Reshaping a nanobody against an HNH endonuclease

This site on an HNH endonuclease from Hyphomicrobiales posed a problem of mixed chemistry. Aromatic and aliphatic side chains lay among acidic and basic ones, so a binder had to cover greasy surface while finding partners for the polar groups it took away from water.

The target, possibly one domain of the enzyme: MPKLRRLRDDAYNRQDGHCWYCGRLMSPADGIDSSRCTAEHLLPQCEGGKDKRDNVVAACWLCNSRRHRRKVPLSPEAYYIHVRALIAEGRWHVRCWMPDRILS

The starting nanobody: QVQLQESGGGLVQPGGSLRLSCAASGSTFSLYIMGWYRQDPGKGRELVALIFRSGVTDYAGSVKGRFTISRDNAKNTVYLEMSSLKPEDTAVYYCNARDRYSVRPEEGFWGQGTQVTVSS

The two are predicted to dock like this:
Amino acid sequence: MPKLRRLRDDAYNRQDGHCWYCGRLMSPADGIDSSRCTAEHLLPQCEGGKDKRDNVVAACWLCNSRRHRRKVPLSPEAYYIHVRALIAEGRWHVRCWMPDRILS
Amino acid sequence: QVQLQESGGGLVQPGGSLRLSCAASGSTFSLYIMGWYRQDPGKGRELVALIFRSGVTDYAGSVKGRFTISRDNAKNTVYLEMSSLKPEDTAVYYCNARDRYSVRPEEGFWGQGTQVTVSS
């Protein structure tokens, strides 16, 4: 099996099926819907990023696609912050995923 | 497994400064997303600041420009430099460590907390 596909599936399982960016549950990678699981490199391959467990997370197709379509690129970690800020403002496709605070 | 020990809390006057430290024991500190959270009595813990392994940071809006998070991977320590302190900053401050796969902060490791009190 391709190494990246195994790394994606490992990340998916470790994330309990939740998207790294928006936190929604993802559907299987071989589907066609916007919630389907994709692999995301934390350090992009064009910047020397490797296919390794410490560099691959799982993100839903829509969050991944929207990051790659940006005019001004954001690193995955900066994009993580950006997406969560937009969710808190109600300006993302996920509106109620992440608490601003951990309830006791 | 990682263990976290906070220090540096105390009583300070409004407008004052404090530096919190969080020492981590364990061999994987450099892999964690580190964070500071704070909690008022009877309420949940709220995010104050995050720092990723890359050095990218994020802050709660209420502390932007006043607080700075930093990490020293050689010393397995994360810091929170607090300035221009306000009575509203009074809380127990907790250090948190979580790996990249932990989508929710409660899935990580927590310290015991350190009290910060801002009062005249």
């Amino acid at each position: 099996m391709p190494k990246l596909r195994r790394l994606r599936d490992d990340a998916y399982n470790r994330q309990d099926g939740h998207c790294w960016y928006c936190g929604r549950l993802m559907s299987p990678a071989d589907g066609i819907d916007s919630s389907r699981c994709t692999a995301e490199h934390l350090l992009p391959q064009c910047e020397g990023g490797k296919d390794k467990r410490d560099n691959v997370v799982a993100a839903c197709w829509l969050c991944n696609s929207r990051r790659h379509r940006r005019k001004v690129p954001l690193s995955p970690e900066a994009y993580y912050i950006h997406v969560r800020a937009l969710i808190a403002e109600g300006r993302w496709h996920v509106r109620c995923w992440m608490p601003d605070r951990i309830l006791s | 497994q990682v263990q976290l020990q906070e220090s540096g809390g105390g009583l300070v006057q409004p407008g004052g400064s404090l530096r919190l430290s969080c020492a981590a024991s364990g061999s994987t500190f450099s892999l964690y997303i580190m964070g500071w959270y704070r909690q008022d009595p009877g309420k949940g813990r709220e995010l104050v600041a995050l720092i990723f392994r890359s050095g990218v940071t994020d802050y709660a809006g209420s502390v932007k420009g006043r607080f700075t998070i930093s990490r020293d991977n050689a010393k397995n320590t994360v810091y929170l430099e607090m300035s221009s302190l306000k009575p509203e900053d009074t809380a127990v401050y907790y250090c948190n460590a979580r790996d990249r796969y932990s989508v929710r902060p409660e899935e990580g490791f927590w310290g015991q907390g350190t009290q910060v009190t801002v009062s005249s």

All structures and outcomes here were computed, and none was tested in the laboratory. Each round introduced mutations into the reference, the best nanobody up to that point. Residues are numbered sequentially along each chain, not by an antibody convention.

Round 1 made p.Tyr101Leu in CDR3. The tyrosine lay against target Ala11, Arg14, Gln15 and Val57 and hydrogen-bonded to the backbone of target Arg53 and Val56. Computed binding went down. The variant could not be placed reliably, perhaps because leucine, though hydrophobic, has neither a flat ring nor a hydroxyl.

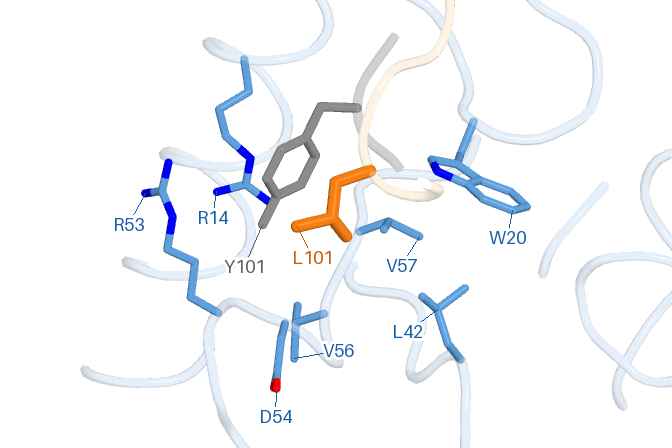
Binder p.Tyr101Leu near target Arg14, Arg53 and Val56, with the old side chain gray, the new one orange and target residues blue. These views use one predicted model apiece and draw its polar contacts as dashes; only those that persist from model to model count as bonds in the text.

Round 2 paired p.Tyr101Thr with p.Val103Leu, replacing the same tyrosine and a CDR3 valine that touched target His18 and Trp97. The pair was predicted to be deleterious. No dependable pose emerged. Threonine was probably too short to stand in for tyrosine, but the leucine's share was unknown.

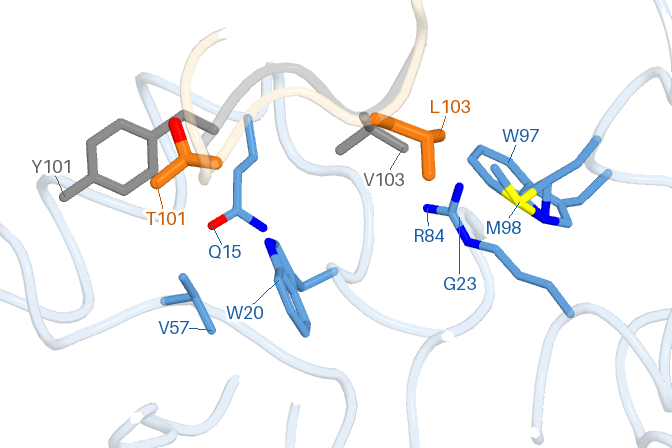
Binder p.Tyr101Thr and p.Val103Leu, overlaid on the reference pose near target Gln15, Val57 and Trp97.

Round 3 combined p.Asp58Asn and p.Arg100Ser. In CDR2, Asp58 rested on target Ile81. In CDR3, Arg100 lay against target Asp54 and Val57, hydrogen-bonded to the former's backbone, and used its own backbone to bond with target Trp20. A large predicted loss followed, leaving the binding geometry uncertain. Serine may have left the arginine's space unfilled, although neither mutation was tested alone.

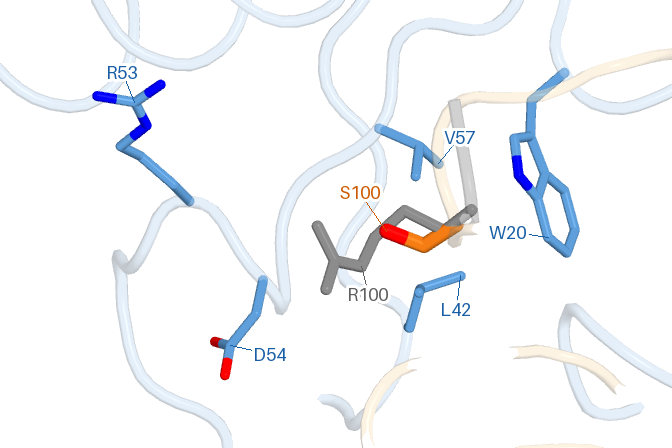
Binder p.Arg100Ser beside target Trp20, Asp54 and Val57.

Round 4 tried p.Ser54Asp with p.Tyr101Asn. The CDR2 serine hydrogen-bonded to target Glu77, while the tyrosine leaned on the target helix bearing Arg14. Computed binding fell steeply, and the model settled on no clear arrangement. Aspartate could have repelled the glutamate, and asparagine could have sacrificed the ring's packing.

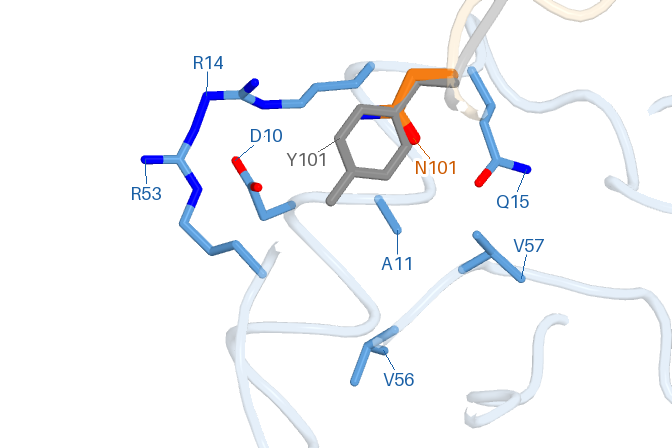
Binder p.Tyr101Asn, overlaid on the reference pose near target Ala11, Arg14 and Gln15.

Round 5 changed that helix-facing tyrosine alone, with p.Tyr101Ser. This was predicted to destabilize the complex greatly. New contacts could not be assigned, but the result suggested that a hydroxyl was of little use without a ring to carry it across to the target.

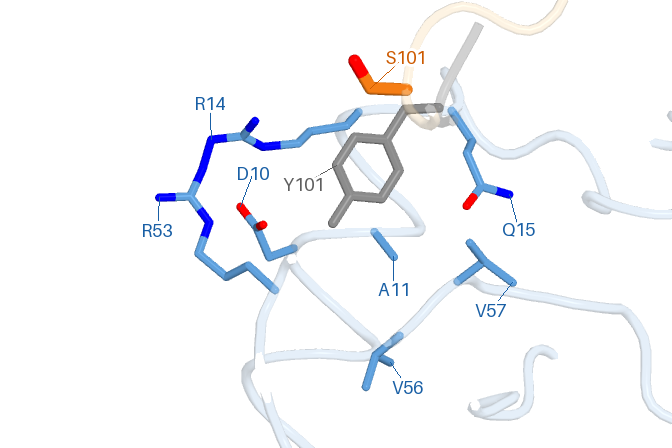
Binder p.Tyr101Ser, overlaid on the reference pose near target Arg14, Arg53 and Val56.

Round 6 introduced p.Arg53Tyr and p.Arg104Pro. The binder's Arg53, in CDR2, formed a salt bridge with target Asp54, and its Arg104, in CDR3, grazed target His18. The combination was predicted to be strongly deleterious and gave no trustworthy pose. Either removing the charge pair or constraining the loop with proline might have been responsible.

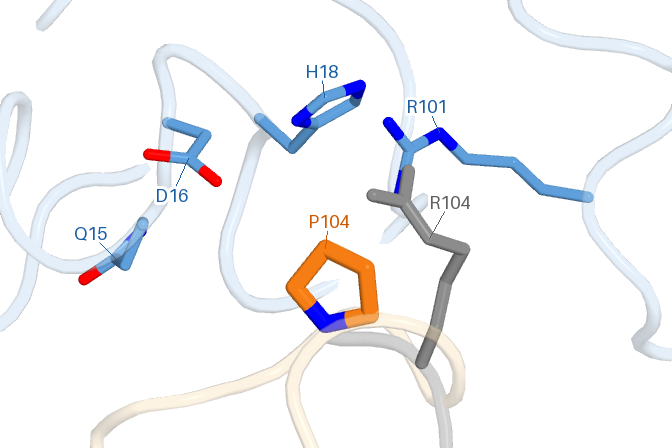
Binder p.Arg104Pro near target Gln15, Asp16 and His18.

Round 7 made p.Arg100His, replacing the arginine that lay on target Asp54 and Val57. The result was a large predicted gain, and this variant became the reference. Histidine kept the backbone bond to target Trp20, packed against target Leu42 and Asp54, and hydrogen-bonded to the backbone of target Arg53 instead of Asp54. Binder Tyr101 meanwhile lost its bond to target Val56. A compact polar ring plausibly fitted here better than a long, flexible chain.

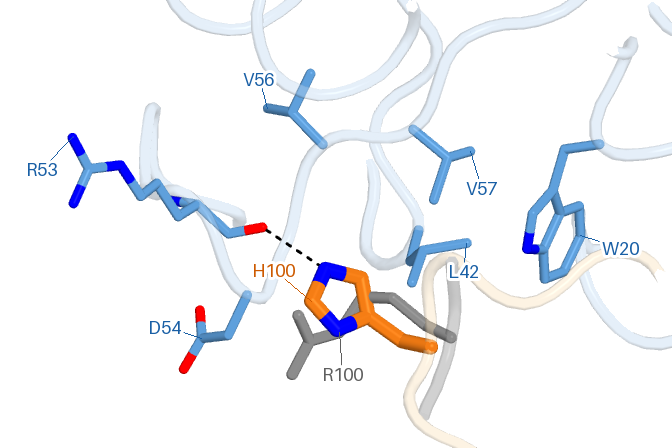
Binder p.Arg100His among target Trp20, Leu42, Arg53 and Asp54.

Round 8 joined p.Phe52Asn to p.Asp99Trp. The CDR2 phenylalanine nestled against target Trp20, Glu77, Tyr80 and Ile81, and the CDR3 aspartate formed a salt bridge with target Arg14. Computed binding dropped sharply, with no reliable placement. Giving up both aromatic packing and a charge pair was a likely cause, though their costs could not be separated.

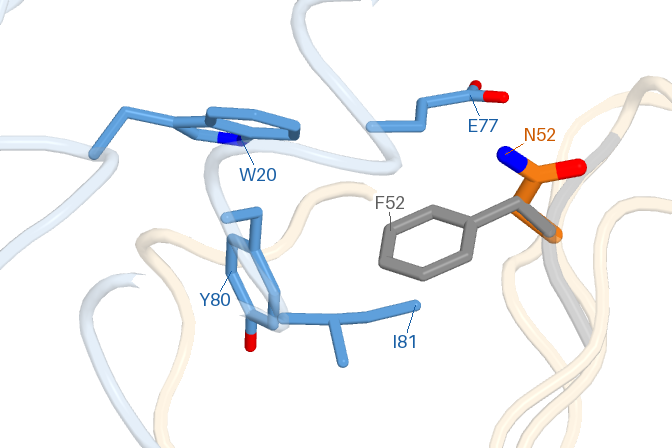
Binder p.Phe52Asn, overlaid on the reference pose near target Trp20, Glu77, Tyr80 and Ile81.

Round 9 tested p.Val103Trp. In this reference, the valine touched target Gln15 and His18, and its backbone bonded to target Arg84. The outcome was a predicted loss. Tryptophan nevertheless retained those contacts, reached target Gly23 and added a hydrogen bond to the backbone of target Gln15. The contacts did not explain the result.

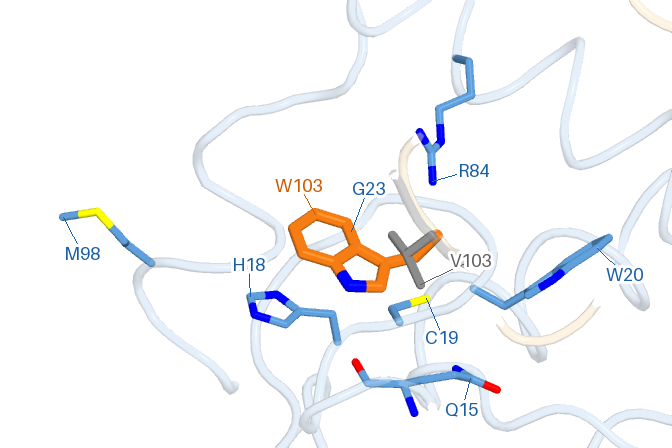
Binder p.Val103Trp beside target Gln15, His18, Gly23 and Arg84.

Round 10 made p.Tyr101Thr on its own. The tyrosine still covered target Ala11, Arg14 and Gln15 and bonded to the backbone of target Arg53. The mutation was predicted to be highly deleterious, and the pose was unresolved. A short, branched side chain presumably could not span these two parts of the target.

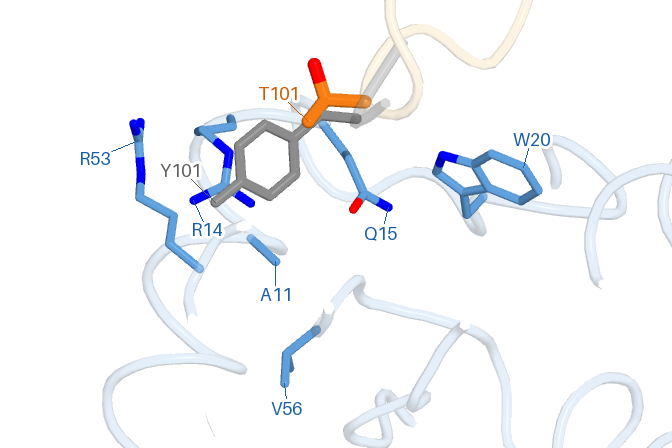
Binder p.Tyr101Thr near target Ala11, Arg14, Gln15 and Arg53.

Round 11 tried p.Tyr101Phe, again at the tyrosine bonded to the backbone of target Arg53. Computed binding went far down, and no convincing pose was found. Because phenylalanine lacks only the hydroxyl, that group probably helped anchor this reference in a way the ring alone could not.

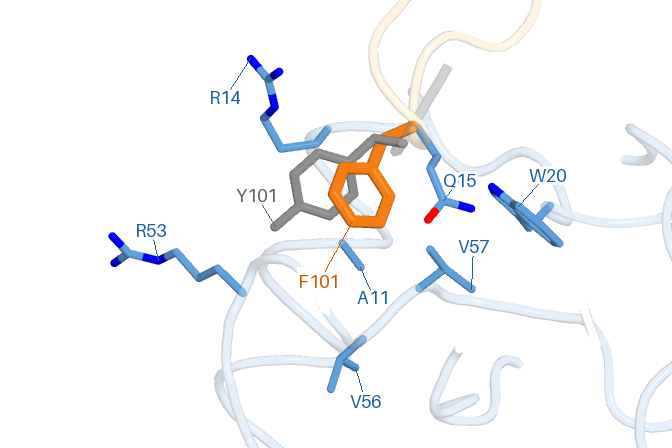
Binder p.Tyr101Phe, overlaid on the reference pose near target Arg14, Gln15 and Arg53.

Round 12 made p.Phe29Ser in CDR1, where the phenylalanine had no consistent contact with the target. Computed binding went up, and the mutation was carried forward. Serine made no lasting contact either, but binder Tyr32 now touched target Leu42 and Glu77 and hydrogen-bonded to the latter. Binder Arg53 lost a bond to the backbone of target Asp54. The benefit was probably indirect, arising from a change in how CDR1 sat.

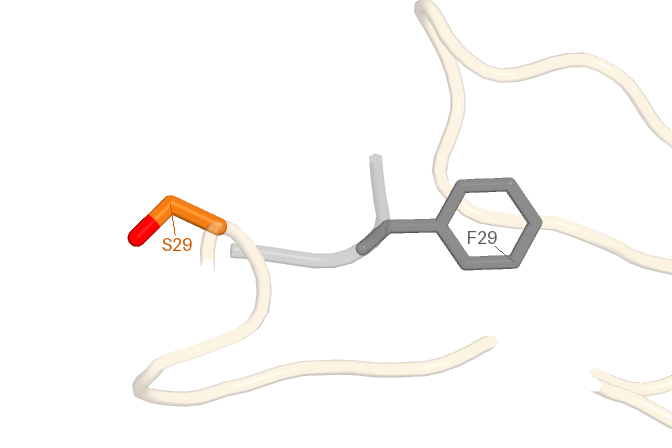
Binder p.Phe29Ser, with the old binder overlaid on the new pose and no target residue close enough to draw.

Round 13 combined p.Asp58Gly with p.Val103Trp. The aspartate rested on target Ile81, while the valine touched target Gln15 and bonded through its backbone to target Arg84. Together they were predicted to stabilize the complex, and both entered the reference.

The pose shifted. Tryptophan spread over target Gln15, His18, Trp20, Gly23 and Trp97, bonded to the Gln15 backbone, and used its own backbone to bond with target Tyr80 and Arg84. Glycine only brushed target Ile81, which binder Leu50 now contacted, and binder Tyr101 left target Gln15. Since the same tryptophan had been unfavorable in round 9, Gly58, Ser29 or both may have let the nanobody settle where the large ring fitted. Neither new mutation could be credited alone.

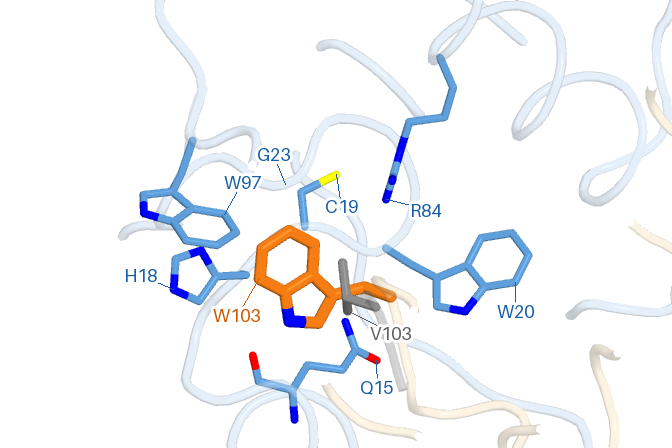
Binder p.Val103Trp among target Gln15, His18, Trp20, Gly23 and Trp97.

Round 14 paired p.Phe52Ala with p.Tyr101Val. The phenylalanine sat against target Trp20, Glu77, Tyr80 and Ile81, and the tyrosine against target Ala11, Arg14 and Arg53. There was a large predicted loss. In an altered pose, alanine kept only target Glu77, valine scarcely reached target Trp20, and binder Tyr32 lost its bond to target Glu77. New contacts elsewhere with target Ala78 and Tyr80 apparently could not make up for the missing rings.

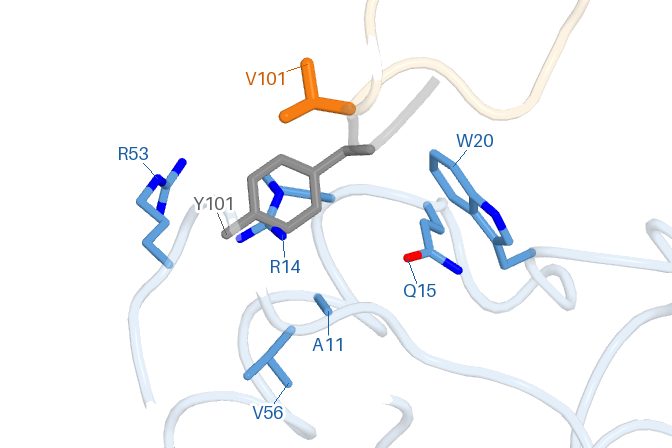
Binder p.Tyr101Val near target Ala11, Arg14, Trp20 and Arg53.

Round 15 made p.Phe52Tyr, at the ring lying on the patch around target Trp20 and Tyr80. It was predicted to destabilize the complex severely. The geometry was too uncertain to read, but the added hydroxyl may have crowded a snug site or been buried without a partner.

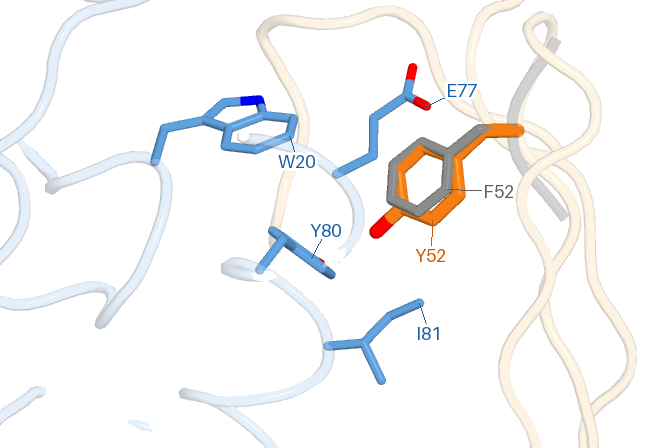
Binder p.Phe52Tyr, overlaid on the reference pose near target Trp20, Glu77, Tyr80 and Ile81.

Round 16 introduced p.His100Arg and p.Trp103Pro. The histidine touched target Leu42 and Asp54, and the tryptophan covered the surface around target His18 and Trp97. Computed binding went down. As the nanobody moved, arginine held target Asp54 but not Leu42, and proline packed only against target Cys19 and Trp20. The salt bridge from binder Asp99 to target Arg14 also disappeared. Both mutations may have contributed by giving up packing, despite a new bond from binder Arg104 to target His18.

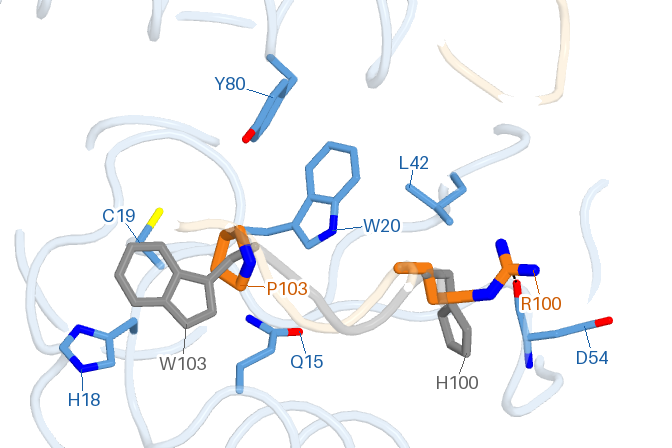
Binder p.Trp103Pro and p.His100Arg near target Cys19, Trp20, Leu42 and Asp54.

Round 17 tested p.Glu106Gln, at a CDR3 glutamate that formed a salt bridge with target Arg101. The mutation was predicted to be neutral and was not kept. Glutamine made no persistent contact, suggesting that the bridge had added little, as often happens when water competes for charged groups.

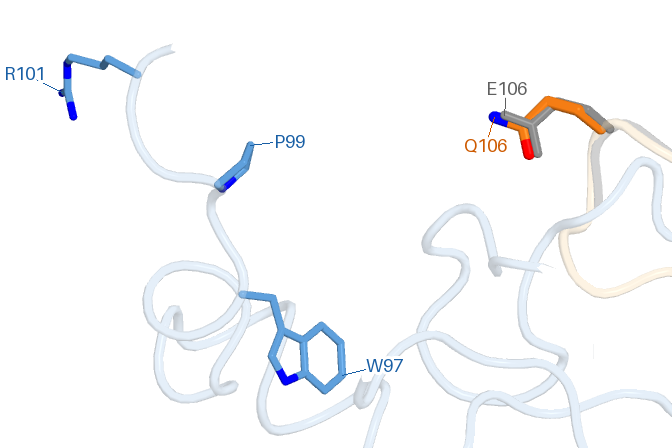
Binder p.Glu106Gln near target Trp97, Pro99 and Arg101.

Round 18 made p.Tyr101Arg, replacing the ring that lay against target Ala11, Arg14 and Arg53. Computed binding fell heavily. The new arginine still touched target Arg14 but brought its positive charge close to both target arginines. The pose changed, binder Phe52 left target Trp20, and binder Asp99 lost its salt bridge. Charge repulsion was the likely cause, on top of losing the tyrosine.

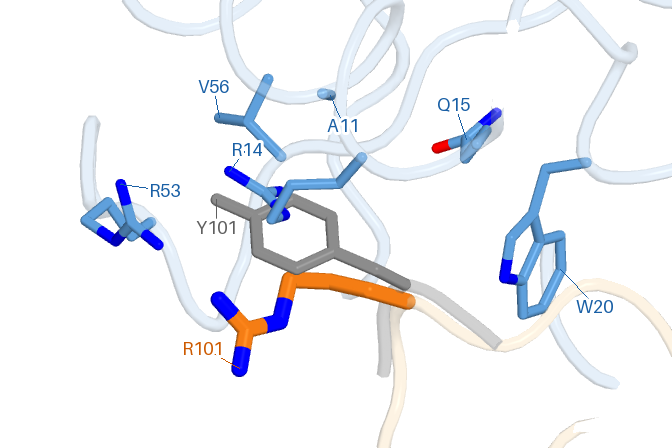
Binder p.Tyr101Arg beside target Ala11, Arg14 and Arg53.

The best design overall came from round 13. It carried p.Phe29Ser, p.Asp58Gly, p.Arg100His and p.Val103Trp, and showed a large predicted gain over the start, with a confidently modelled interface.

Its sequence: QVQLQESGGGLVQPGGSLRLSCAASGSTSSLYIMGWYRQDPGKGRELVALIFRSGVTGYAGSVKGRFTISRDNAKNTVYLEMSSLKPEDTAVYYCNARDHYSWRPEEGFWGQGTQVTVSS

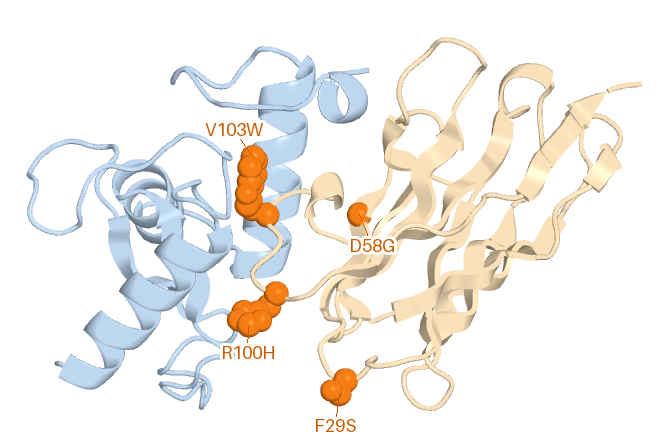
The whole final complex, with the target pale blue, the binder pale orange and side chains that differ from the start as orange spheres.

For this target, the predictions favored closely fitted rings with well-placed polar groups. On the binder, that meant phenylalanine at 52 for the patch around target Trp20, Tyr80 and Ile81, histidine at 100 beside target Leu42 and Asp54, and tyrosine at 101 against target Ala11, Arg14 and Arg53. Tryptophan at 103 covered a broad surface but was favored only in the design that also had small residues at 29 and 58. Supporting bonds ran from binder Tyr32 and Ser54 to target Glu77, from binder Arg98 to target Tyr80, and from binder Asp99 to target Arg14, whereas the charge at binder position 106 appeared dispensable.

The predictions argued against shrinking the rings at binder positions 52 and 101, and against placing a positive charge near target Arg14 and Arg53. They also disfavored treating phenylalanine and tyrosine as interchangeable, since adding a hydroxyl at 52 and removing one at 101 each brought a large predicted loss.